# Substitutions in a nanobody directed at a *Pomacea canaliculata* fatty-acid binding protein

The target is a cytosolic fatty-acid binding domain-containing protein from the apple snail *Pomacea canaliculata*, possibly represented here by a single domain.

Target sequence: MESLLGKWQVINSESEGLDEYFRKNDTPAEDRYALTSTQWTQSFLKDGDQWVSETAYGEIKDTLKFKLGQEVTHTTLRGKSLVGTFNIKDNKLVGSGTEDGIPFSSCDYVADGKLRAAFTLNGATAKFLLRKV

Starting nanobody: EVQLLESGGGLVQPGGSLRLSCAASGRSVSYLNMAWFRQAPGKERELVSEIKRSGSTKYADSVKGRFTISRDNSKNTLYLQMNSLKPEDTAVYYCNAIDNDGDYYGYYWGQGTLVTVSS

Folding the sequences together gives this model.
Amino acid sequence: MESLLGKWQVINSESEGLDEYFRKNDTPAEDRYALTSTQWTQSFLKDGDQWVSETAYGEIKDTLKFKLGQEVTHTTLRGKSLVGTFNIKDNKLVGSGTEDGIPFSSCDYVADGKLRAAFTLNGATAKFLLRKV
Amino acid sequence: EVQLLESGGGLVQPGGSLRLSCAASGRSVSYLNMAWFRQAPGKERELVSEIKRSGSTKYADSVKGRFTISRDNSKNTLYLQMNSLKPEDTAVYYCNAIDNDGDYYGYYWGQGTLVTVSS
């Protein structure tokens, strides 16, 4: 849990499942480019009992605030409505819910000093490996 | 901070040619991966062409053989040469730059320049 805290930068060569994820979800070209071509970052911090999760593509940021076990509604950078709940299970941050009514799940954890992130939407999973920065 | 300013858009007849420019400031284009995107009315923004810092280029299938991306390091400018223009090329064209230089990271967009291809 505390190991997740900090700022993590994607290792683009280690990303997996993106072609299928983009195809199944009709991911816009701008988003595909951002995810594959930038050294985007994921950061986690806690502000009291509130978690703050931020994905950043330079100055373009998507910030999600949540409390464990409490449903949150979040508007993504693309204007989609994400409704979900995040919990700690087996030292992993796991999320589930919907994005514009489409089921999602997520899993974020640290192993071997690196952040391993997976996001599943519409049955397709994108996986990322991130180094601490 | 990188700033990007597109120019060279305008009205052109089918079959015509146009060259877009994207002047960069704040960083040499030699350190940047750069790209052109376009957005037609009612459509999502799409990648047109990309030039990596290494000089490697890629093109959308719809523009291959007609469009050429290039840059001039002495003028700190990215170009898009558009030949054999078609009405479906009508769009606002956006310049994009990515700075992935070791300890520094940046992701920048220009404001766009309108290209209209019509009689």

The site comprises helical residues A29, E30, Y33, A34 and S37, loop residues P28, T38, Q39 and G58, and strand residues Y57 and I60. Both chains are numbered sequentially, without an antibody scheme. All structures and binding effects described here are computed predictions, not experimental findings.

In the starting binder, A35 (CDR1) and F37 (framework) lie against target Y33, while framework E44 and W109 meet target P28 and E30, respectively. CDR3 supplies the remaining contacts through I98, N100, Y105 and Y107. Each step modifies the incumbent, the best design so far, and is compared with it.

## 1. E50D, Y104H and Y105L

For binding to the target, E50D, Y104H and Y105L together are predicted to be beneficial, and the variant becomes the incumbent. In CDR2, E50 only grazes target Y33, whereas the shorter D50 rests against it and forms a hydrogen bond. Binder position 104 has no steady contact in either form. Binder Y105 hydrogen-bonds to target T38 and covers T38, Q39, Y57 and G58, while L105 merely brushes Q39 and G58.

Elsewhere, binder Y107 gains a hydrogen bond to the target E30 backbone, F37 reaches target A29, N100 reaches target T38, and E44 leaves target P28. The new interactions may outweigh those lost, but no single substitution can be credited.

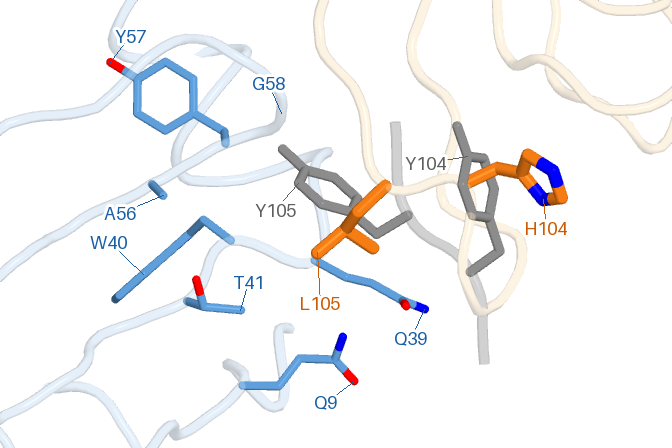
Y105L and Y104H near target Q39, Y57 and G58, with old side chains gray, new ones orange and target residues blue. In every panel, a dashed line is a polar contact in that particular model; the text counts only contacts that most of the models share.

## 2. I98F

Following I98F, predicted binding is greatly reduced, and the incumbent stands. Binder I98 sits against target Y33, S37 and T38, whereas the variant has no reliable bound arrangement. A phenyl ring may fit poorly in a space that suits a compact, branched side chain.

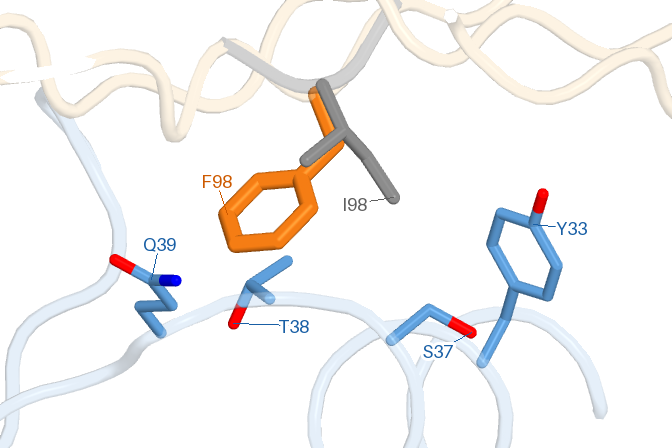
I98F overlaid on the incumbent's pose, with target Y33, S37, T38 and Q39.

## 3. A35F, I98Y and Y107H

Compared with the incumbent, the binder carrying A35F, I98Y and Y107H shows a large loss of predicted affinity and is discarded. It cannot be placed with confidence. Binder A35 and I98 both adjoin target Y33, so added rings could crowd it. Histidine may also fail to reproduce binder Y107's backbone hydrogen bond to target E30.

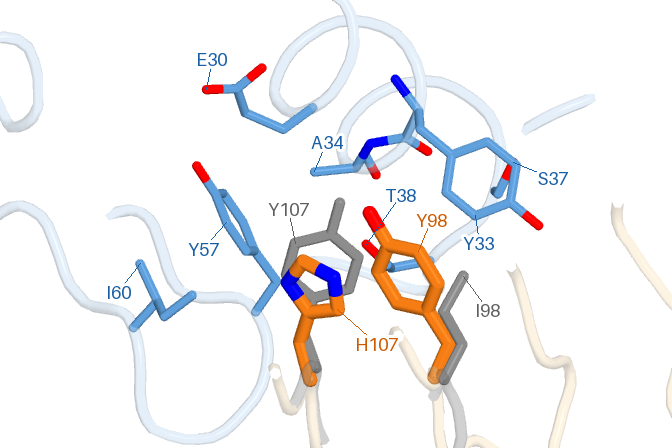
Y107H and I98Y overlaid on the incumbent's pose, with target E30, Y33, T38 and Y57.

## 4. N33R

The computed effect of N33R on binding is favorable, and the substitution is carried forward. This CDR1 asparagine has no persistent target contact, whereas arginine hydrogen-bonds to target Y33. Its longer reach plausibly explains the gain.

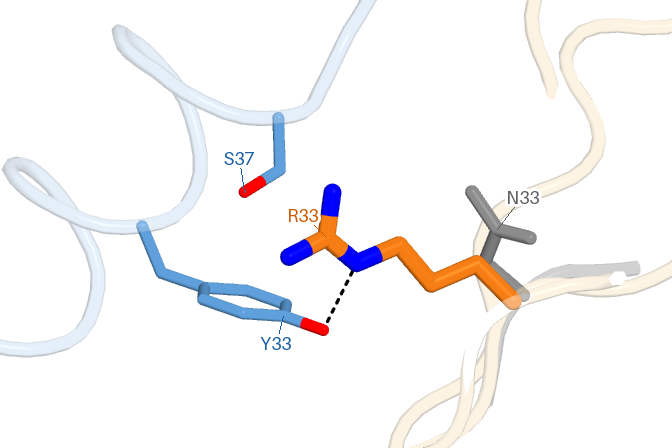
Binder N33R beside target Y33 and S37.

## 5. I98L

For binding to the target, I98L is predicted to be strongly detrimental, so isoleucine stays. Its packing against target Y33, S37 and T38 gives way to an uncertain pose. Leucine matches isoleucine in size and is similarly hydrophobic, which suggests that side-chain shape matters here.

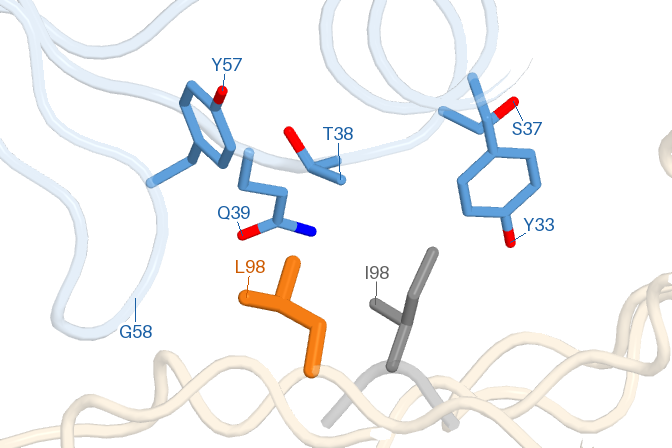
I98L near target Y33, S37, T38 and Q39.

## 6. N96Y

Following N96Y, modelled binding falls sharply, and the substitution is dropped. Binder N96, at the base of CDR3, only skims target Y33, yet the variant yields no dependable complex. There may be too little room for a tyrosine ring even where the existing contact is light.

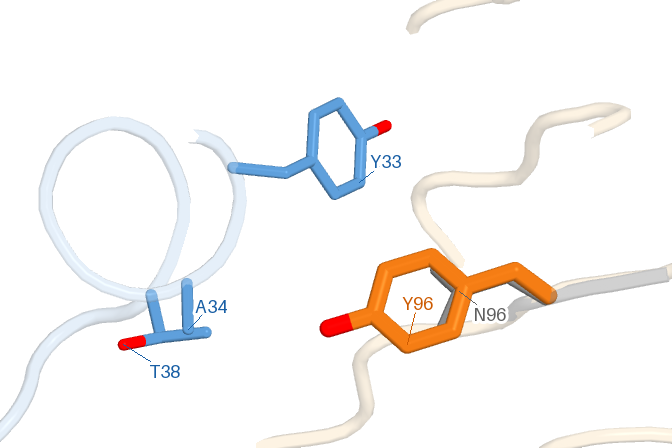
N96Y overlaid on the incumbent's pose, with target Y33, A34 and T38.

## 7. N96D, L105I and Y107P

Relative to the incumbent, the binder carrying N96D, L105I and Y107P loses much of its predicted affinity and is set aside. Its placement is unresolved. In the incumbent, L105 touches target Y57, and Y107 spans target Y33, A34, T38 and Y57 while bonding to E30. Proline removes that ring and constrains the backbone, a plausible cause, although the other two substitutions may contribute.

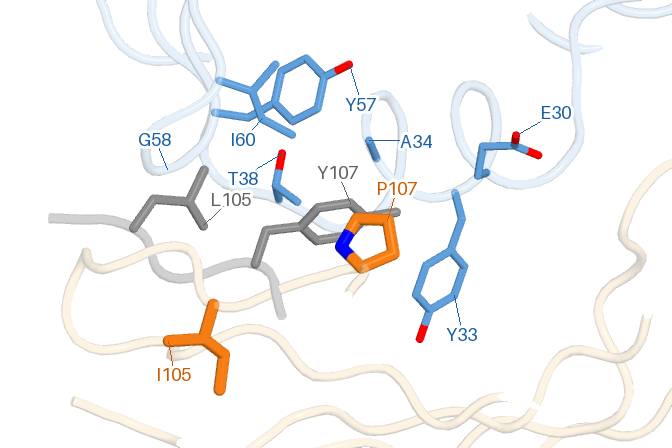
Y107P and L105I overlaid on the incumbent's pose, with target E30, A34, T38 and Y57.

## 8. R33Y, A35I and L105A

The combination of R33Y, A35I and L105A is computed to be highly unfavorable and is not retained. No convincing pose emerges. The arginine that bonds to target Y33 is replaced, the alanine beside that same ring is enlarged, and the leucine against target Y57 is shortened. Crowding and lost contact are both possible causes.

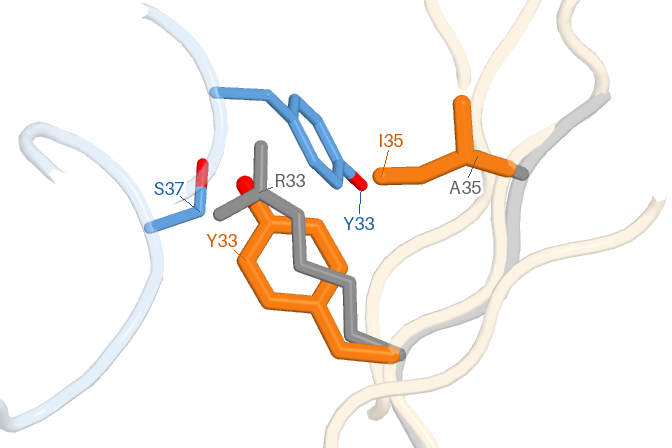
Binder R33Y and A35I overlaid on the incumbent's pose, with target Y33 and S37.

## 9. D50R, I98Y and L105Y

For predicted binding, D50R, I98Y and L105Y are together severely detrimental, leaving the incumbent in place. The variant's contacts cannot be assigned reliably. A long cation replaces the carboxylate bonded to target Y33, and a ring replaces binder I98 beside it; either could disrupt the fit. Tyrosine at binder position 105 is already accommodated in the starting design.

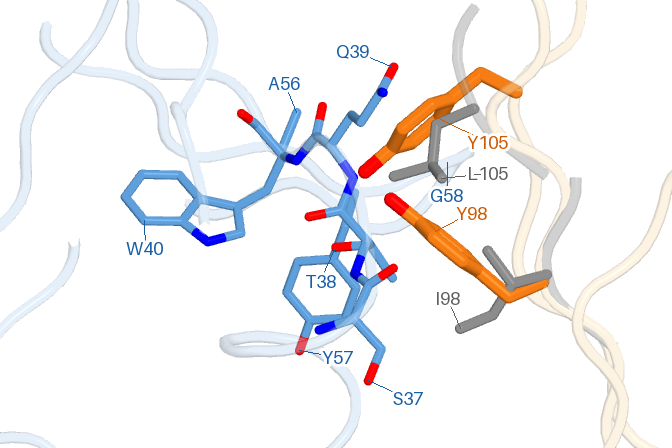
I98Y and L105Y overlaid on the incumbent's pose, with target S37, T38, Q39 and Y57.

## 10. R33I and G102P

Following R33I and G102P, predicted binding is enhanced, and both pass into the new incumbent. Binder I33 gives up arginine's hydrogen bond to target Y33 and only lightly touches Y33 and S37. CDR3 position 102 has no steady target contact before or after, so the contacts do not explain the gain. Proline might stiffen the loop, but its effect is not isolated.

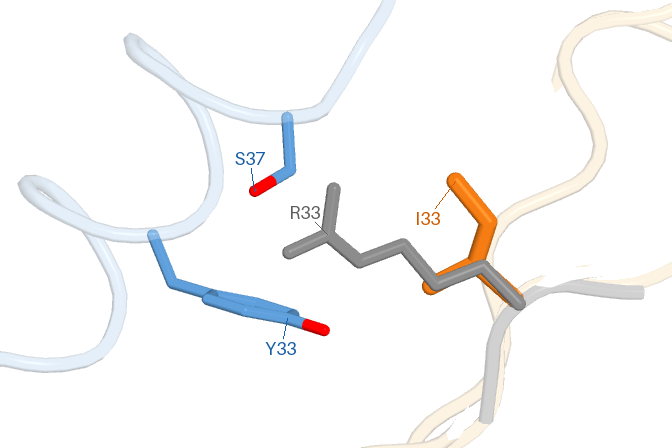
Binder R33I beside target Y33 and S37.

## 11. L105R

In comparison with the incumbent, the binder carrying L105R shows a loss of predicted affinity, and leucine is kept. Arginine trades packing against target G58 for a hydrogen bond to the target Q39 backbone, while binder Y107 loses contact with target Y33. The added bond apparently does not repay the lost packing.

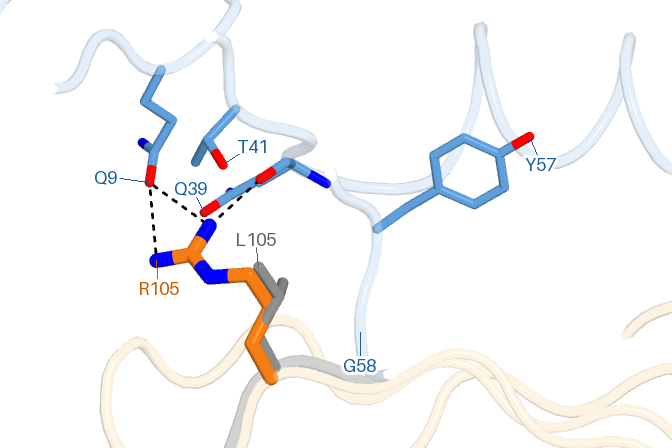
L105R near target Q39, Y57 and G58.

## 12. I98W and N100T

The modelled effect of I98W with N100T is very unfavorable, and neither is adopted. The variant lacks a credible pose. Tryptophan may overfill the space beside target Y33, S37 and T38, while threonine removes the binder N100 amide from a position that hydrogen-bonds to the target backbone at S37 and Q39.

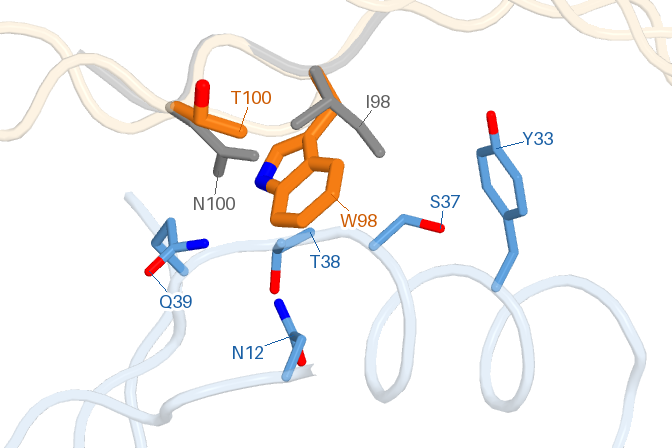
I98W and N100T overlaid on the incumbent's pose, with target Y33, S37, T38 and Q39.

## 13. N100K and Y107M

For binding to the target, N100K with Y107M is expected to be highly detrimental, and the pair is rejected. The bound geometry is uncertain. Both original residues hydrogen-bond to the target backbone, N100 at S37 and Q39 and Y107 at E30. Flexible lysine and methionine probably cannot recreate this arrangement.

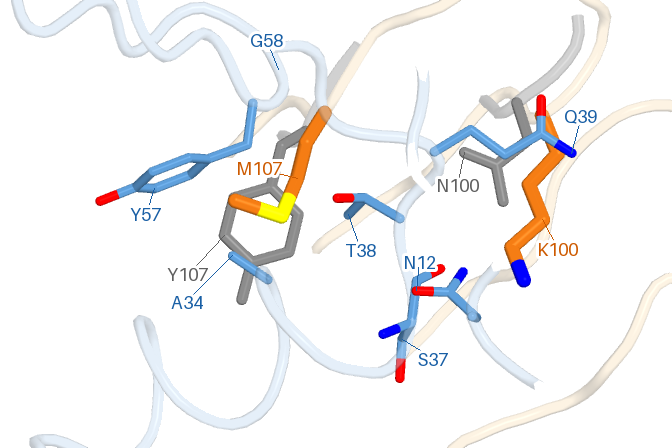
Y107M and N100K near target A34, S37, T38, Q39 and Y57.

## 14. N100T

Following N100T alone, computed binding is greatly reduced, so asparagine remains. Threonine still lies against target Q39 but loses the backbone hydrogen bonds to S37 and Q39 and the contact with T38. Its short hydroxyl-bearing side chain seems unable to bridge this stretch as an amide can.

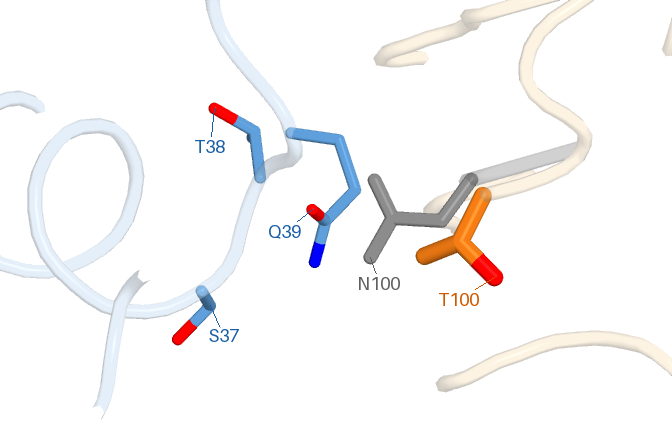
N100T beside target S37, T38 and Q39.

## 15. D50T and I98T

Against the incumbent, the binder carrying D50T and I98T shows a steep loss of predicted affinity and goes no further. Both original residues contact target Y33, and the variant has no well-defined pose. Threonine lacks aspartate's charge and is smaller and more polar than isoleucine, so hydrogen bonding and packing may both suffer.

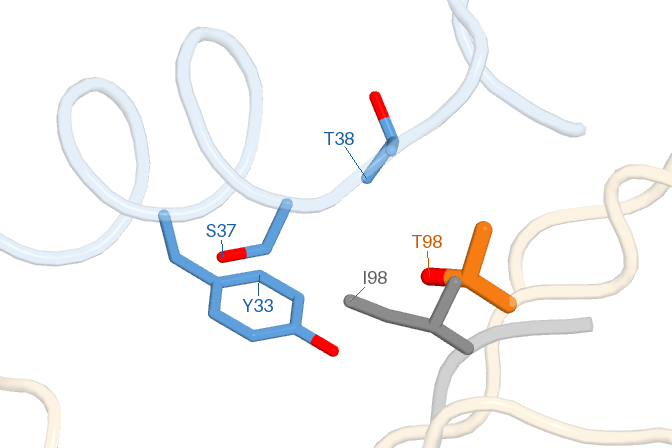
I98T beside target Y33, S37 and T38.

## 16. G106L

G106L is predicted to be strongly unfavorable, and glycine is retained. This CDR3 residue makes only glancing contact with target G58, but the leucine variant cannot be positioned reliably. A side chain may obstruct the close approach, or the loop may need a backbone conformation that favors glycine.

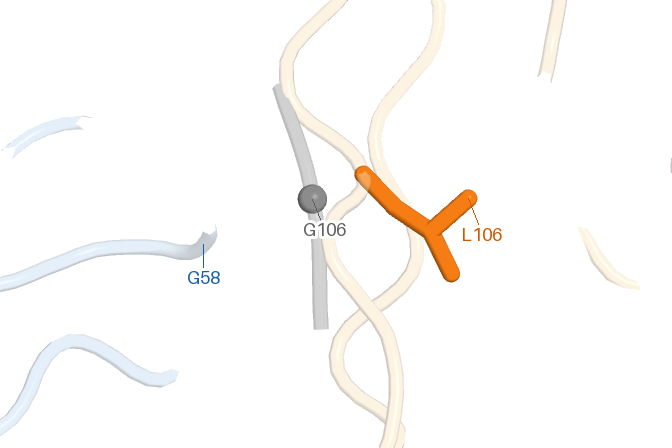
G106L overlaid on the incumbent's pose, with target G58.

## 17. N100S

For modelled binding, N100S is severely detrimental, and the incumbent holds. Like threonine, serine keeps contact with target Q39 but loses T38 and the backbone bonds to S37 and Q39. The two results suggest that polarity is insufficient without asparagine's reach and geometry.

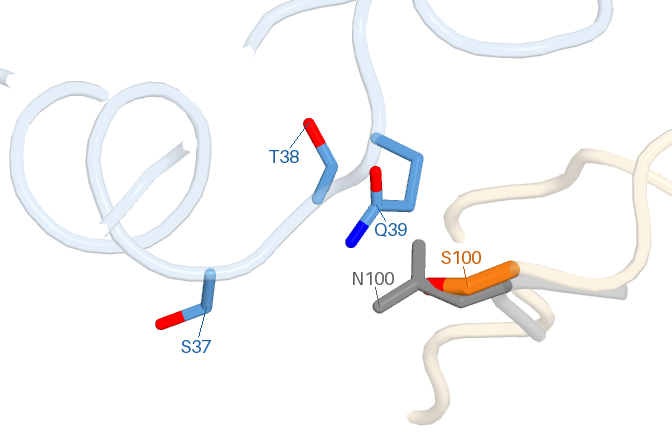
N100S beside target S37, T38 and Q39.

## 18. Y107F

Following Y107F, predicted binding is essentially unaltered, and the incumbent keeps tyrosine. Phenylalanine still rests on target Y33, A34 and T38, but loses the E30 backbone bond and the contacts with Y57 and I60. The ring therefore appears to matter more than its hydroxyl.

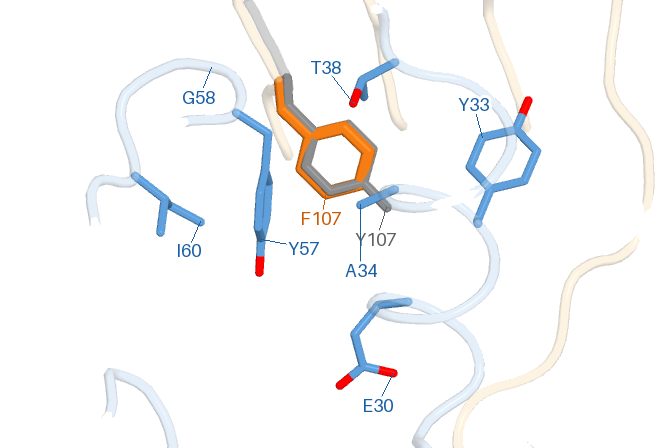
Y107F near target E30, Y33, A34, T38, Y57 and I60.

## Final design and interface preferences

The best design is the incumbent from step 10, which carries N33I, E50D, G102P, Y104H and Y105L and is predicted to bind far better than the starting nanobody.

Final sequence: EVQLLESGGGLVQPGGSLRLSCAASGRSVSYLIMAWFRQAPGKERELVSDIKRSGSTKYADSVKGRFTISRDNSKNTLYLQMNSLKPEDTAVYYCNAIDNDPDHLGYYWGQGTLVTVSS

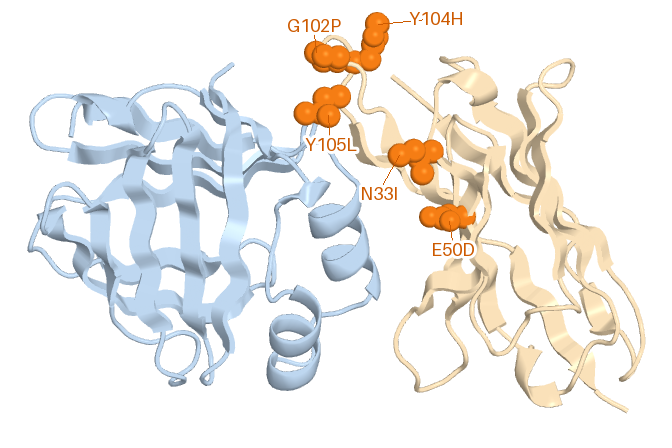
The final complex, with the target pale blue, the binder pale orange and side chains that differ from the start as orange spheres.

The predictions favor a binder that surrounds target Y33 and hydrogen-bonds to the nearby backbone. In the confidently modelled final interface, binder A35, F37, L47, D50, I98 and Y107 gather around that tyrosine, with D50 supplying a hydrogen bond, while binder W109 meets target E30. The clearest preferences lie in CDR3: isoleucine at 98 for fit, asparagine at 100 to bridge target S37 and Q39, and glycine at 106. Tyrosine and phenylalanine serve about equally at 107.

Alanine at binder position 35, aspartate at 50, isoleucine at 33 and proline at 102 are favored less certainly, because their evidence comes from combined substitutions. The predictions argue against tyrosine at 96, leucine or aromatic residues at 98, serine or threonine at 100, and leucine at 106, and every variant that loses the six-membered ring at 107 fares poorly, though always alongside other changes. They also prefer leucine to arginine at 105, where a new hydrogen bond comes at the expense of packing.